How does a small helical protein grip a surface that is oily in the middle and positively charged at the edge? This site, on a PTS EIIA type-2 domain-containing protein from unclassified Verrucomicrobiota, presents aromatic and aliphatic side chains alongside arginines and a lysine. The binder is a minibinder of 79 residues. All structures and outcomes here are computed, and none is measured in an experiment.

Target sequence: MRHRVDVSRIINAALQRDCRLFIRPAWYLFNCHGYRINWITGFVRIIQQISLPSMAIALPDLLNEKQVILRLRSRKSANALREITQLLAQNGKIVNAEGFLEQVLAREHAHPSVVEHGVAFPHARTDLVNEIVLGIGRSRAGIPFGTNGARARLIFVIGVPQQLVNDYLICVGTLARLVKDDAIRSTLLRAETPREFLDALTVETL

Starting binder sequence: SKSRKLLAKVLANGLSEESQRKLFEENFEEFRDAVVEVLELYSGLGIEKYIEQVKKAKNLDEIGKPLDKIGKQLMKYVQ

Predicted complex (target, then binder):
């Protein structure tokens, strides 16, 4: 049975799968139909979502010490993503490590990660995970990543179930806000244990 | 919170698009503030300047362009 997507929602494309046009974001449908009233309906539905707290956005619940590599050995983005993915698999966070890595690499090739302040958020929307999965790698020297080959010193690999795109955007927005803080970012880069690293990330979200 | 409850009622009641627009125009500042509150959840993703444009909007017609820009920027993280 085919789902209809409300075509007036700009933000809906960023938060949910487009069920009617499987290859197009909902914001494209909004622009192609050219009407002011329909995008208002999209906003109202997003506002409804803020009346229902997200159950999946608590960073402490996503992370433990076994999900952090403080010293990535790799000098290339693909090898760094493999290191982080293998760490997640070793800790039971993903079952099909090679399938997941393939999807992250394909997505990175098609839409290179935005790198700001030496931080990258490579991800895959995938049925290979049933909850948001987060793996973290650090390279103090930086690894060429994303657009223009900018060097990433902190790499947050995120596995996103298809139905949890909104939770993912909130999660990555929270991480991005934390790492924009120079003091927090410096603490993350100086941390000598995974516990120190995670404490710097999670104290602010409490 | 009153703004979010008002907006949720609009969706739940199945109002026509004309009635929805009228309600939002009559409660524009509350609607705008609720939209901003949602957008701030994503502020770390390079949309801060467009959020500021939404904050300065005086009517529904002025919100469309910054929202289109926000949608395009967030799409970089979704695709």
């Amino acid at each position: 049975m085919r789902h209809r997507v409300d075509v007036s929602r700009i933000i809906n494309a960023a938060l949910q799968r487009d069920c009617r046009l499987f290859i197009r974001p909902a914001w494209y449908l909004f622009n192609c139909h050219g009407y002011r009233i329909n995008w208002i309906t999209g906003f109202v539905r997003i506002i409804q979502q803020i009346s229902l707290p997200s159950m999946a956005i608590a960073l402490p619940d996503l992370l433990n010490e076994k999900q952090v590599i403080l010293r990535l050995r790799s000098r290339k983005s693909a090898n760094a993503l493999r290191e982080i993915t293998q760490l997640l698999a070793q800790n039971g966070k993903i079952v099909n490590a090679e399938g997941f890595l393939e999807q992250v690499l394909a997505r990175e090739h098609a839409h290179p990660s935005v790198v700001e302040h030496g931080v990258a958020f490579p991800h895959a929307r995938t049925d290979l995970v049933n909850e948001i999965v987060l793996g973290i790698g650090r390279s103090r020297a930086g690894i060429p990543f994303g657009t223009n080959g900018a060097r990433a010193r902190l790499i947050f690999v995120i596995g996103v179930p298809q139905q949890l795109v909104n939770d993912y955007l909130i999660c990555v927005g929270t991480l991005a806000r934390l790492v924009k803080d120079d003091a927090i970012r410096s603490t993350l880069l100086r941390a000598e244990t995974p516990r120190e690293f995670l404490d710097a990330l999670t104290v602010e979200t409490l | 919170s009153k703004s979010r409850k008002l907006l949720a009622k609009v969706l739940a009641n199945g109002l026509s698009e004309e009635s929805q627009r009228k309600l939002f125009e009559e409660n524009f500042e509350e609607f705008r503030d609720a939209v901003v509150e949602v957008l701030e959840l994503y502020s770390g993703l390079g949309i801060e300047k467009y959020i500021e444009q939404v904050k300065k909007a005086k009517n529904l017609d002025e919100i469309g362009k910054p929202l289109d820009k926000i949608g395009k920027q967030l799409m970089k993280y979704v695709q």

Each variant is made from, and ranked against, the best design so far, called the parent sequence. Substitutions always refer to the binder.

What does R21Q do to binding? It leaves predicted binding about unchanged. In helix 2, the arginine only grazes target I40, while the glutamine rests against target I37. The binder shifts, gaining a salt bridge from its E25 to target R36 but losing a hydrogen bond from its Q79 to target H111. These changes may offset each other, and the parent sequence stays.

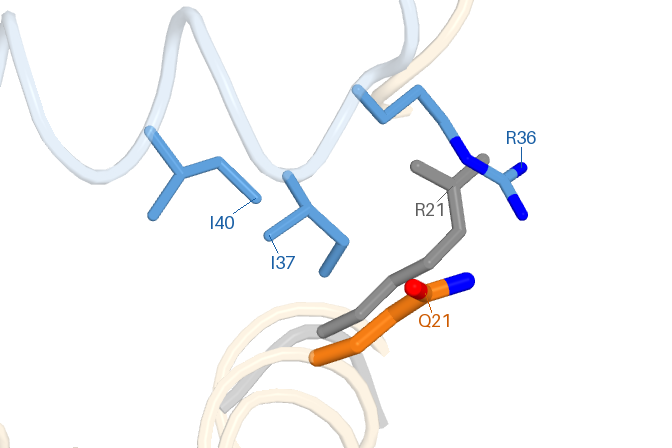
R21Q, with the old side chain in gray, the new one in orange, and target R36, I37 and I40 in blue. Here and below, any dashes link polar atoms that lie close in one sampled model; the text counts only contacts that most of the models share.

Is L11D/L39V/L41V an upgrade over the parent sequence? No, it is a predicted downgrade, with no reliable bound structure. In the parent sequence, L11 in helix 1 lies against target V44 and Q48. In helix 3, binder L39 has no stable contact, while L41 meets target I170 and forms a backbone hydrogen bond with target R177. A charge beside nonpolar surface or the shorter reach of valine could be responsible, but the effects cannot be separated.

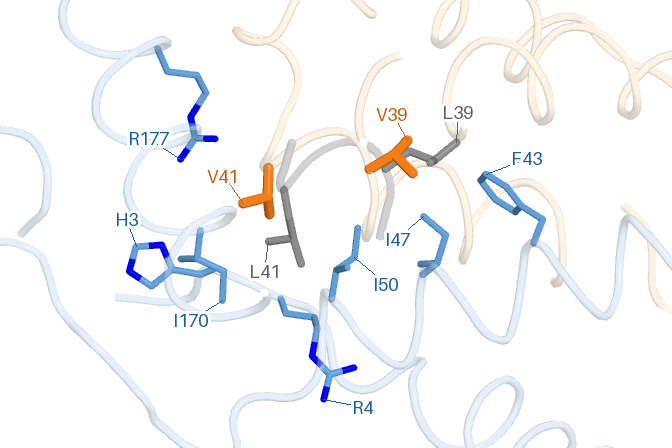
L41V and L39V, shown with target residues including F43, I47, I50, I170 and R177.

Does R4E confer improved recognition of the target? No, modelled recognition is essentially unaffected, and the substitution is not kept. The helix 1 arginine leans on target I50, whereas the glutamate just brushes target S51. Tolerance of a charge reversal suggests that this position contributes little.

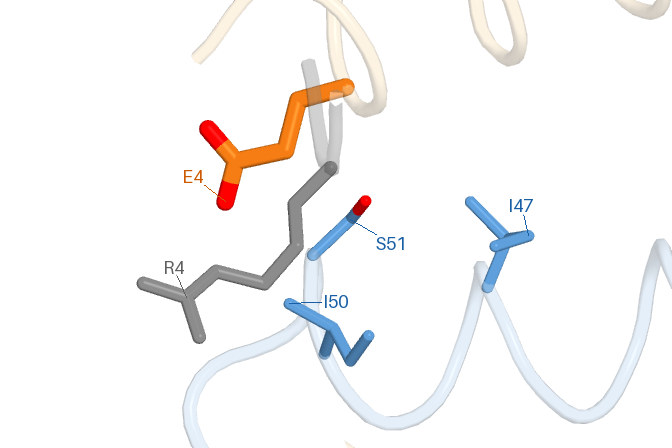
R4E beside target I47, I50 and S51.

What effect does I70V have on binding? It enhances predicted binding, and this variant becomes the parent sequence. The isoleucine in helix 5 has no consistent contact, but the valine meets target W27. The binder resettles, bringing its L39 and Y42 against W27 too, and its F31 against target W39, while giving up packing with target I46 and a hydrogen bond to target H111. Removing a single carbon may let the neighboring helices fit more closely around the tryptophan.

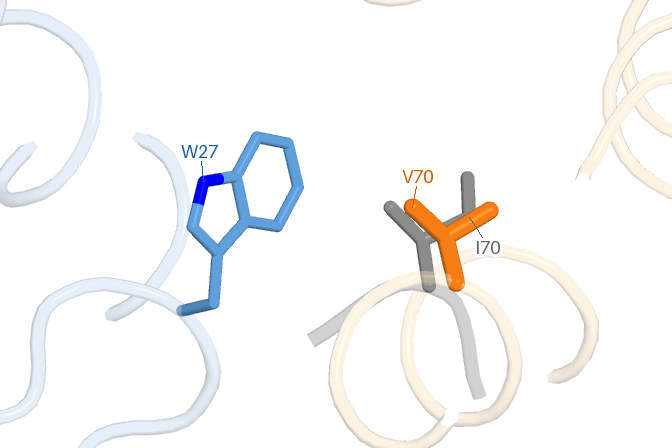
I70V beside target W27.

Is N13S/N27L/L67W a step up from the parent sequence? No, it is computed to be a step down. Both asparagines sit in binder loops: position 13 loses a faint touch with target R17, and position 27 has no stable contact either way. In helix 5, L67 lies against target W39 and F43, and tryptophan extends that reach to target W27, G42 and I46. The binder shifts, so the bulky ring may disturb the fit, although the added contacts do not themselves explain the decline.

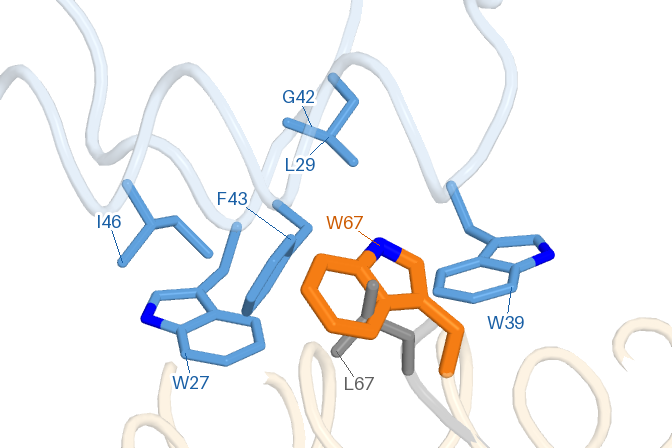
L67W among target W27, L29, W39, G42, F43 and I46.

Does V10L/F31R/L45R improve recognition of the target? No, predicted recognition worsens greatly, and the binder cannot be placed with confidence. In the parent sequence, V10 in helix 1 has no regular partner, F31 in helix 3 meets target W39 and F43, and the loop residue L45 covers target L169, V172 and G173. The arginines probably bring charge into nonpolar patches where it is costly to bury, though neither is tested alone.

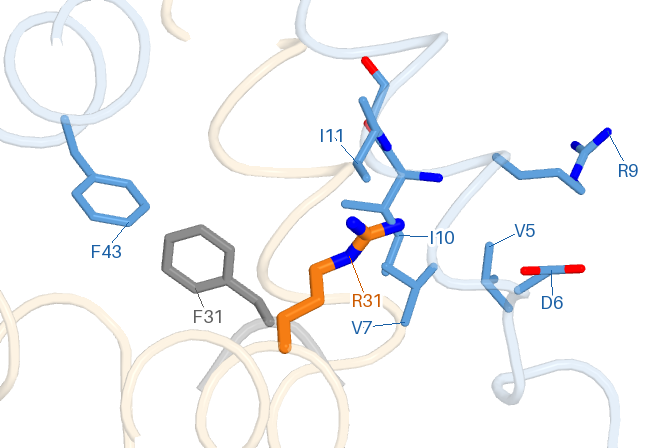
F31R, overlaid on the parent sequence's pose, with target residues including R9, I10, I11 and F43.

What does A12F/E48D/L60F do to binding? It impairs modelled binding. Position 12 in helix 1 has no stable contact before or after. Binder E48 in helix 4 forms a salt bridge with target K180, which the shorter aspartate loses. In helix 5, phenylalanine at position 60 keeps the leucine's contact with target W39 and adds F43, but the binder shifts, and its F31 and L39 leave target W39 and W27, respectively. Either the lost charge pair or the altered packing could account for the result.

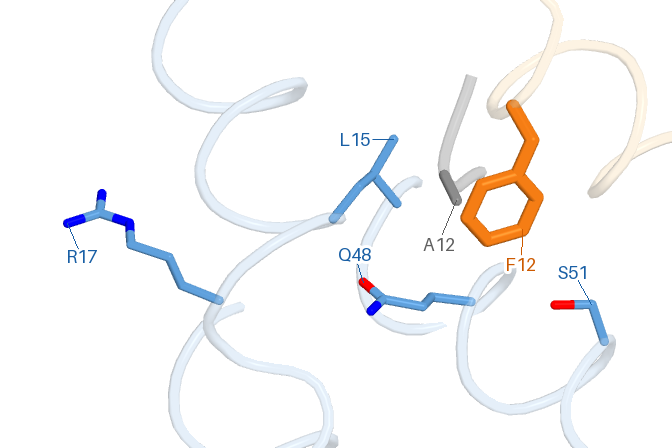
A12F with target L15, R17, Q48 and S51.

Is A12K an upgrade over the parent sequence? No, it is predicted to be a sideways move and is not carried forward. Like alanine, lysine finds no lasting partner from this helix 1 position. As the binder shifts, its E17 gains a hydrogen bond to target T41, while packing against target W27 and P25 is reduced. Position 12 itself seems to matter little to the interface.

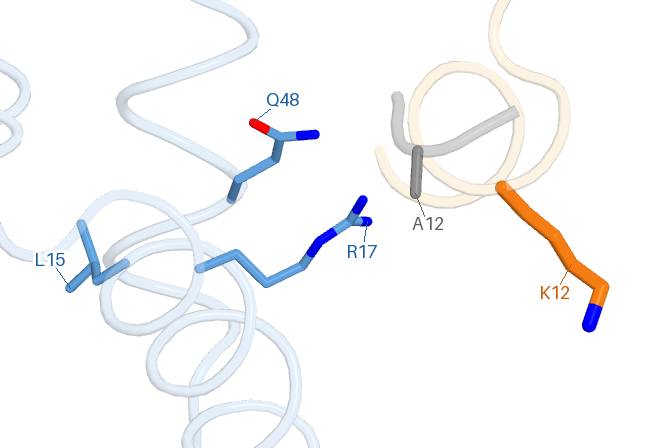
A12K with target L15, R17 and Q48.

Does L7Q/L15F/F24V confer better recognition? No, computed recognition worsens. Binder L7 in helix 1 sits against target I47, whereas glutamine only skims target I47, Q48 and S51. Binder F24 in helix 2 rests on target I40, a contact that valine loses, and loop position 15 remains unengaged. Thinner nonpolar cover along this target helix is a plausible cause.

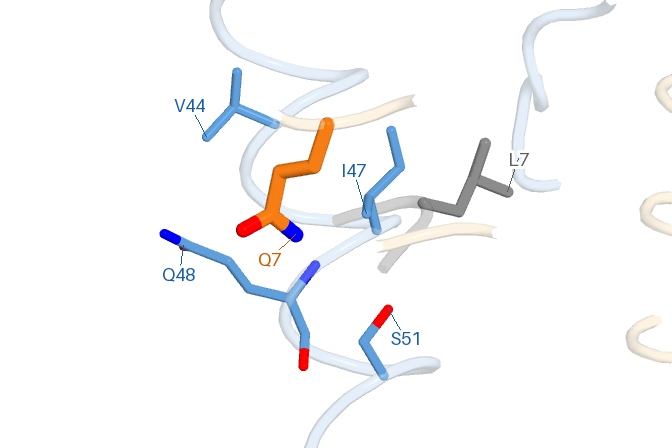
L7Q, with the old binder overlaid on the new pose, beside target V44, I47, Q48 and S51.

How does L7R/V10R/E48I affect binding? It severely impairs predicted binding, leaving no trustworthy bound arrangement. The variant replaces the leucine that meets target I47 and the glutamate that pairs with target K180, and adds another arginine at the previously unengaged position 10 in helix 1. The likely problem is mismatched chemistry, with charge offered to a nonpolar patch and hydrocarbon to a lysine.

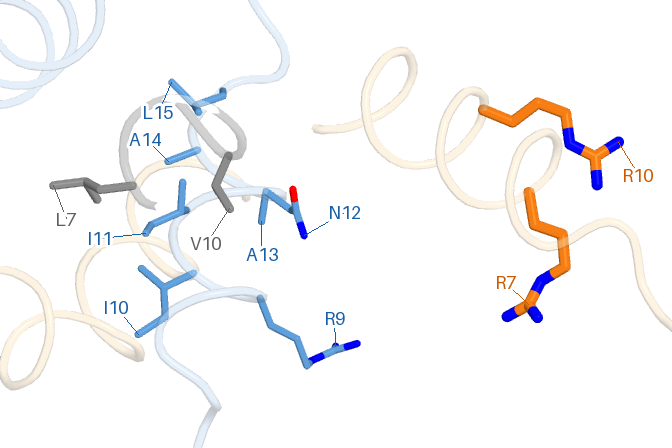
V10R and L7R, overlaid on the parent sequence's pose, with target residues R9 through L15.

Is R21Q/L67Y/K72P an upgrade over the parent sequence? Yes, it is a predicted upgrade, and all three substitutions are carried forward. In helix 5, tyrosine at position 67 retains target W39 and F43 and adds W27, while proline at position 72 reaches target L29, where lysine had no stable contact. Glutamine at position 21 loosens the contact with target I40. The binder also shifts, gaining a backbone hydrogen bond between its D68 and target R36.

R21Q alone is neutral in the starting design, which points toward the helix 5 pair without separating them. Tyrosine may fit this aromatic cluster better than the larger tryptophan, but both are tested alongside other substitutions.

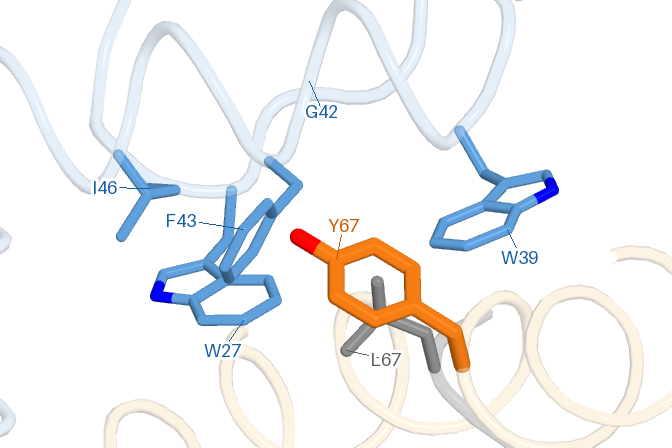
L67Y among target W27, W39, G42, F43 and I46.

Does A34L/I63M/D68E confer improved recognition of the target? Yes, modelled recognition improves, making this the new parent sequence. In helix 3, leucine at position 34 settles against target F43, which alanine scarcely reaches. In helix 5, methionine at position 63 preserves contact with target W39. Glutamate at position 68 keeps the salt bridge to target R36, loses the backbone hydrogen bond and adds packing against W39. Together, the longer side chains may enclose the aromatic pair more fully, even though binder P72 leaves target L29.

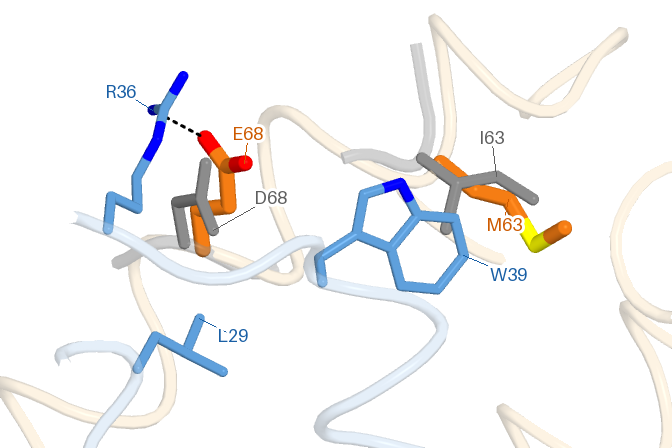
D68E and I63M with target L29, R36 and W39.

What does K9R/Y67I/Y77F do to binding? It sharply impairs predicted binding. Position 9 in helix 1 remains unengaged, and position 77 in helix 5 keeps its backbone hydrogen bonds to target H123 and Y168. Isoleucine at position 67 holds target W39 and picks up F30, but loses W27 and F43. Binder L34 also leaves target F43, and binder Y42 loses its hydrogen bond to target N166. Removal of the ring at position 67 is the leading suspect, though it is not isolated.

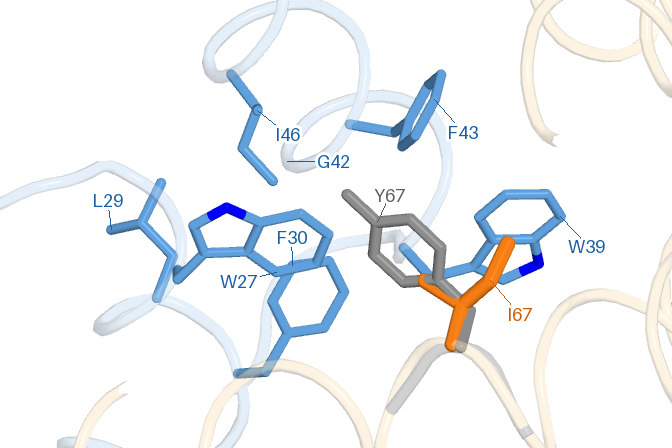
Y67I among target W27, L29, F30, W39, G42, F43 and I46.

Is V38M a step up from the parent sequence? No, it is computed to be a sideways move, so valine stays. From helix 3, valine touches target F43, while methionine also reaches target W27, I46 and I47. However, binder V10 parts from target I47, and binder Y42 loses its hydrogen bond to target W27. The larger side chain appears to gain contacts at the expense of others.

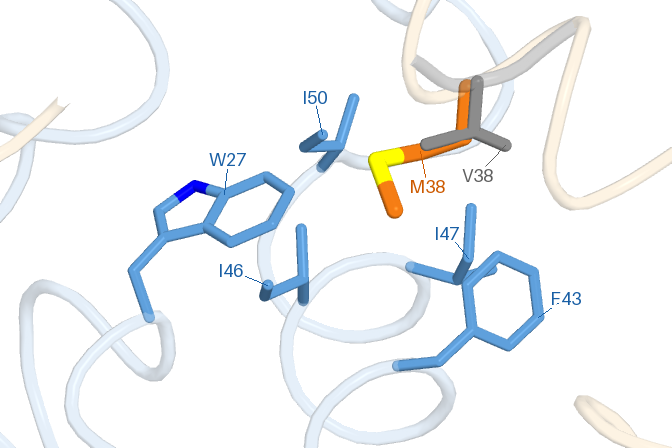
V38M with target W27, F43, I46, I47 and I50.

Does L41Y/G44Q/G71N improve recognition of the target? No, predicted recognition becomes far worse, with no dependable placement of the binder. In the parent sequence, L41 meets target I170 and forms a backbone hydrogen bond with target R177, G44 in the following loop forms one with target K180, and G71 in helix 5 lightly touches target W27. All three replacements are larger, so crowding is plausible, as is the loss of a backbone shape that glycine permits.

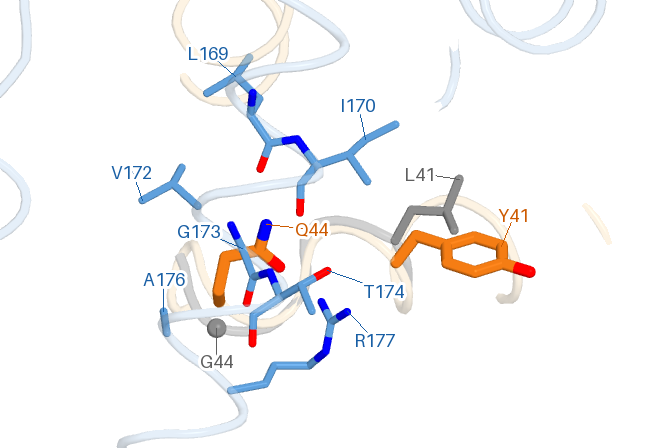
L41Y and G44Q, overlaid on the parent sequence's pose, with target residues including L169, I170, G173 and R177.

Which design ranks best overall? It is R21Q/A34L/I63M/L67Y/D68E/I70V/K72P, which has a confidently modelled interface and is predicted to bind far better than the start.

Its sequence: SKSRKLLAKVLANGLSEESQQKLFEENFEEFRDLVVEVLELYSGLGIEKYIEQVKKAKNLDEMGKPYEKVGPQLMKYVQ

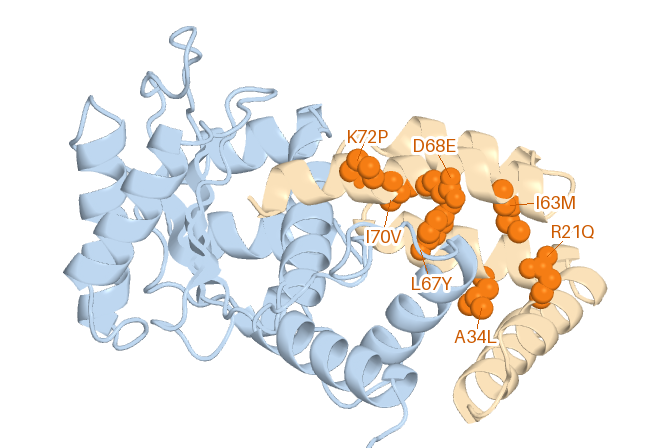
The whole final complex, with the target in pale blue, the binder in pale orange and the side chains that differ from the start as orange spheres.

What does this target want from a binder? The predictions favor closely fitted nonpolar cover over target W27, W39 and F43. The binder supplies it with aromatic F31, Y42 and Y67, aliphatic L34, V35, V38 and L39, flexible M63 and compact V70, the only substitution shown to help on its own. Binder L7, V10, L11 and F24 continue the cover from target I40 to Q48, while binder L41, Y42 and L45 serve the patch around target L169 and I170. At the edges, the predictions favor glutamates at binder positions 48 and 68, paired with target K180 and R36, and backbone hydrogen bonds from the end of helix 3, the following loop and the C-terminus.

The warnings are less certain, because they come from grouped substitutions. The predictions disfavor charge at the binder's nonpolar contact positions, shortening or neutralizing its E48, isoleucine or tryptophan at position 67, and added bulk at its L41, G44 and G71. A side chain that touches more of the target is not necessarily favored, so the fit of its neighbors has to be weighed too.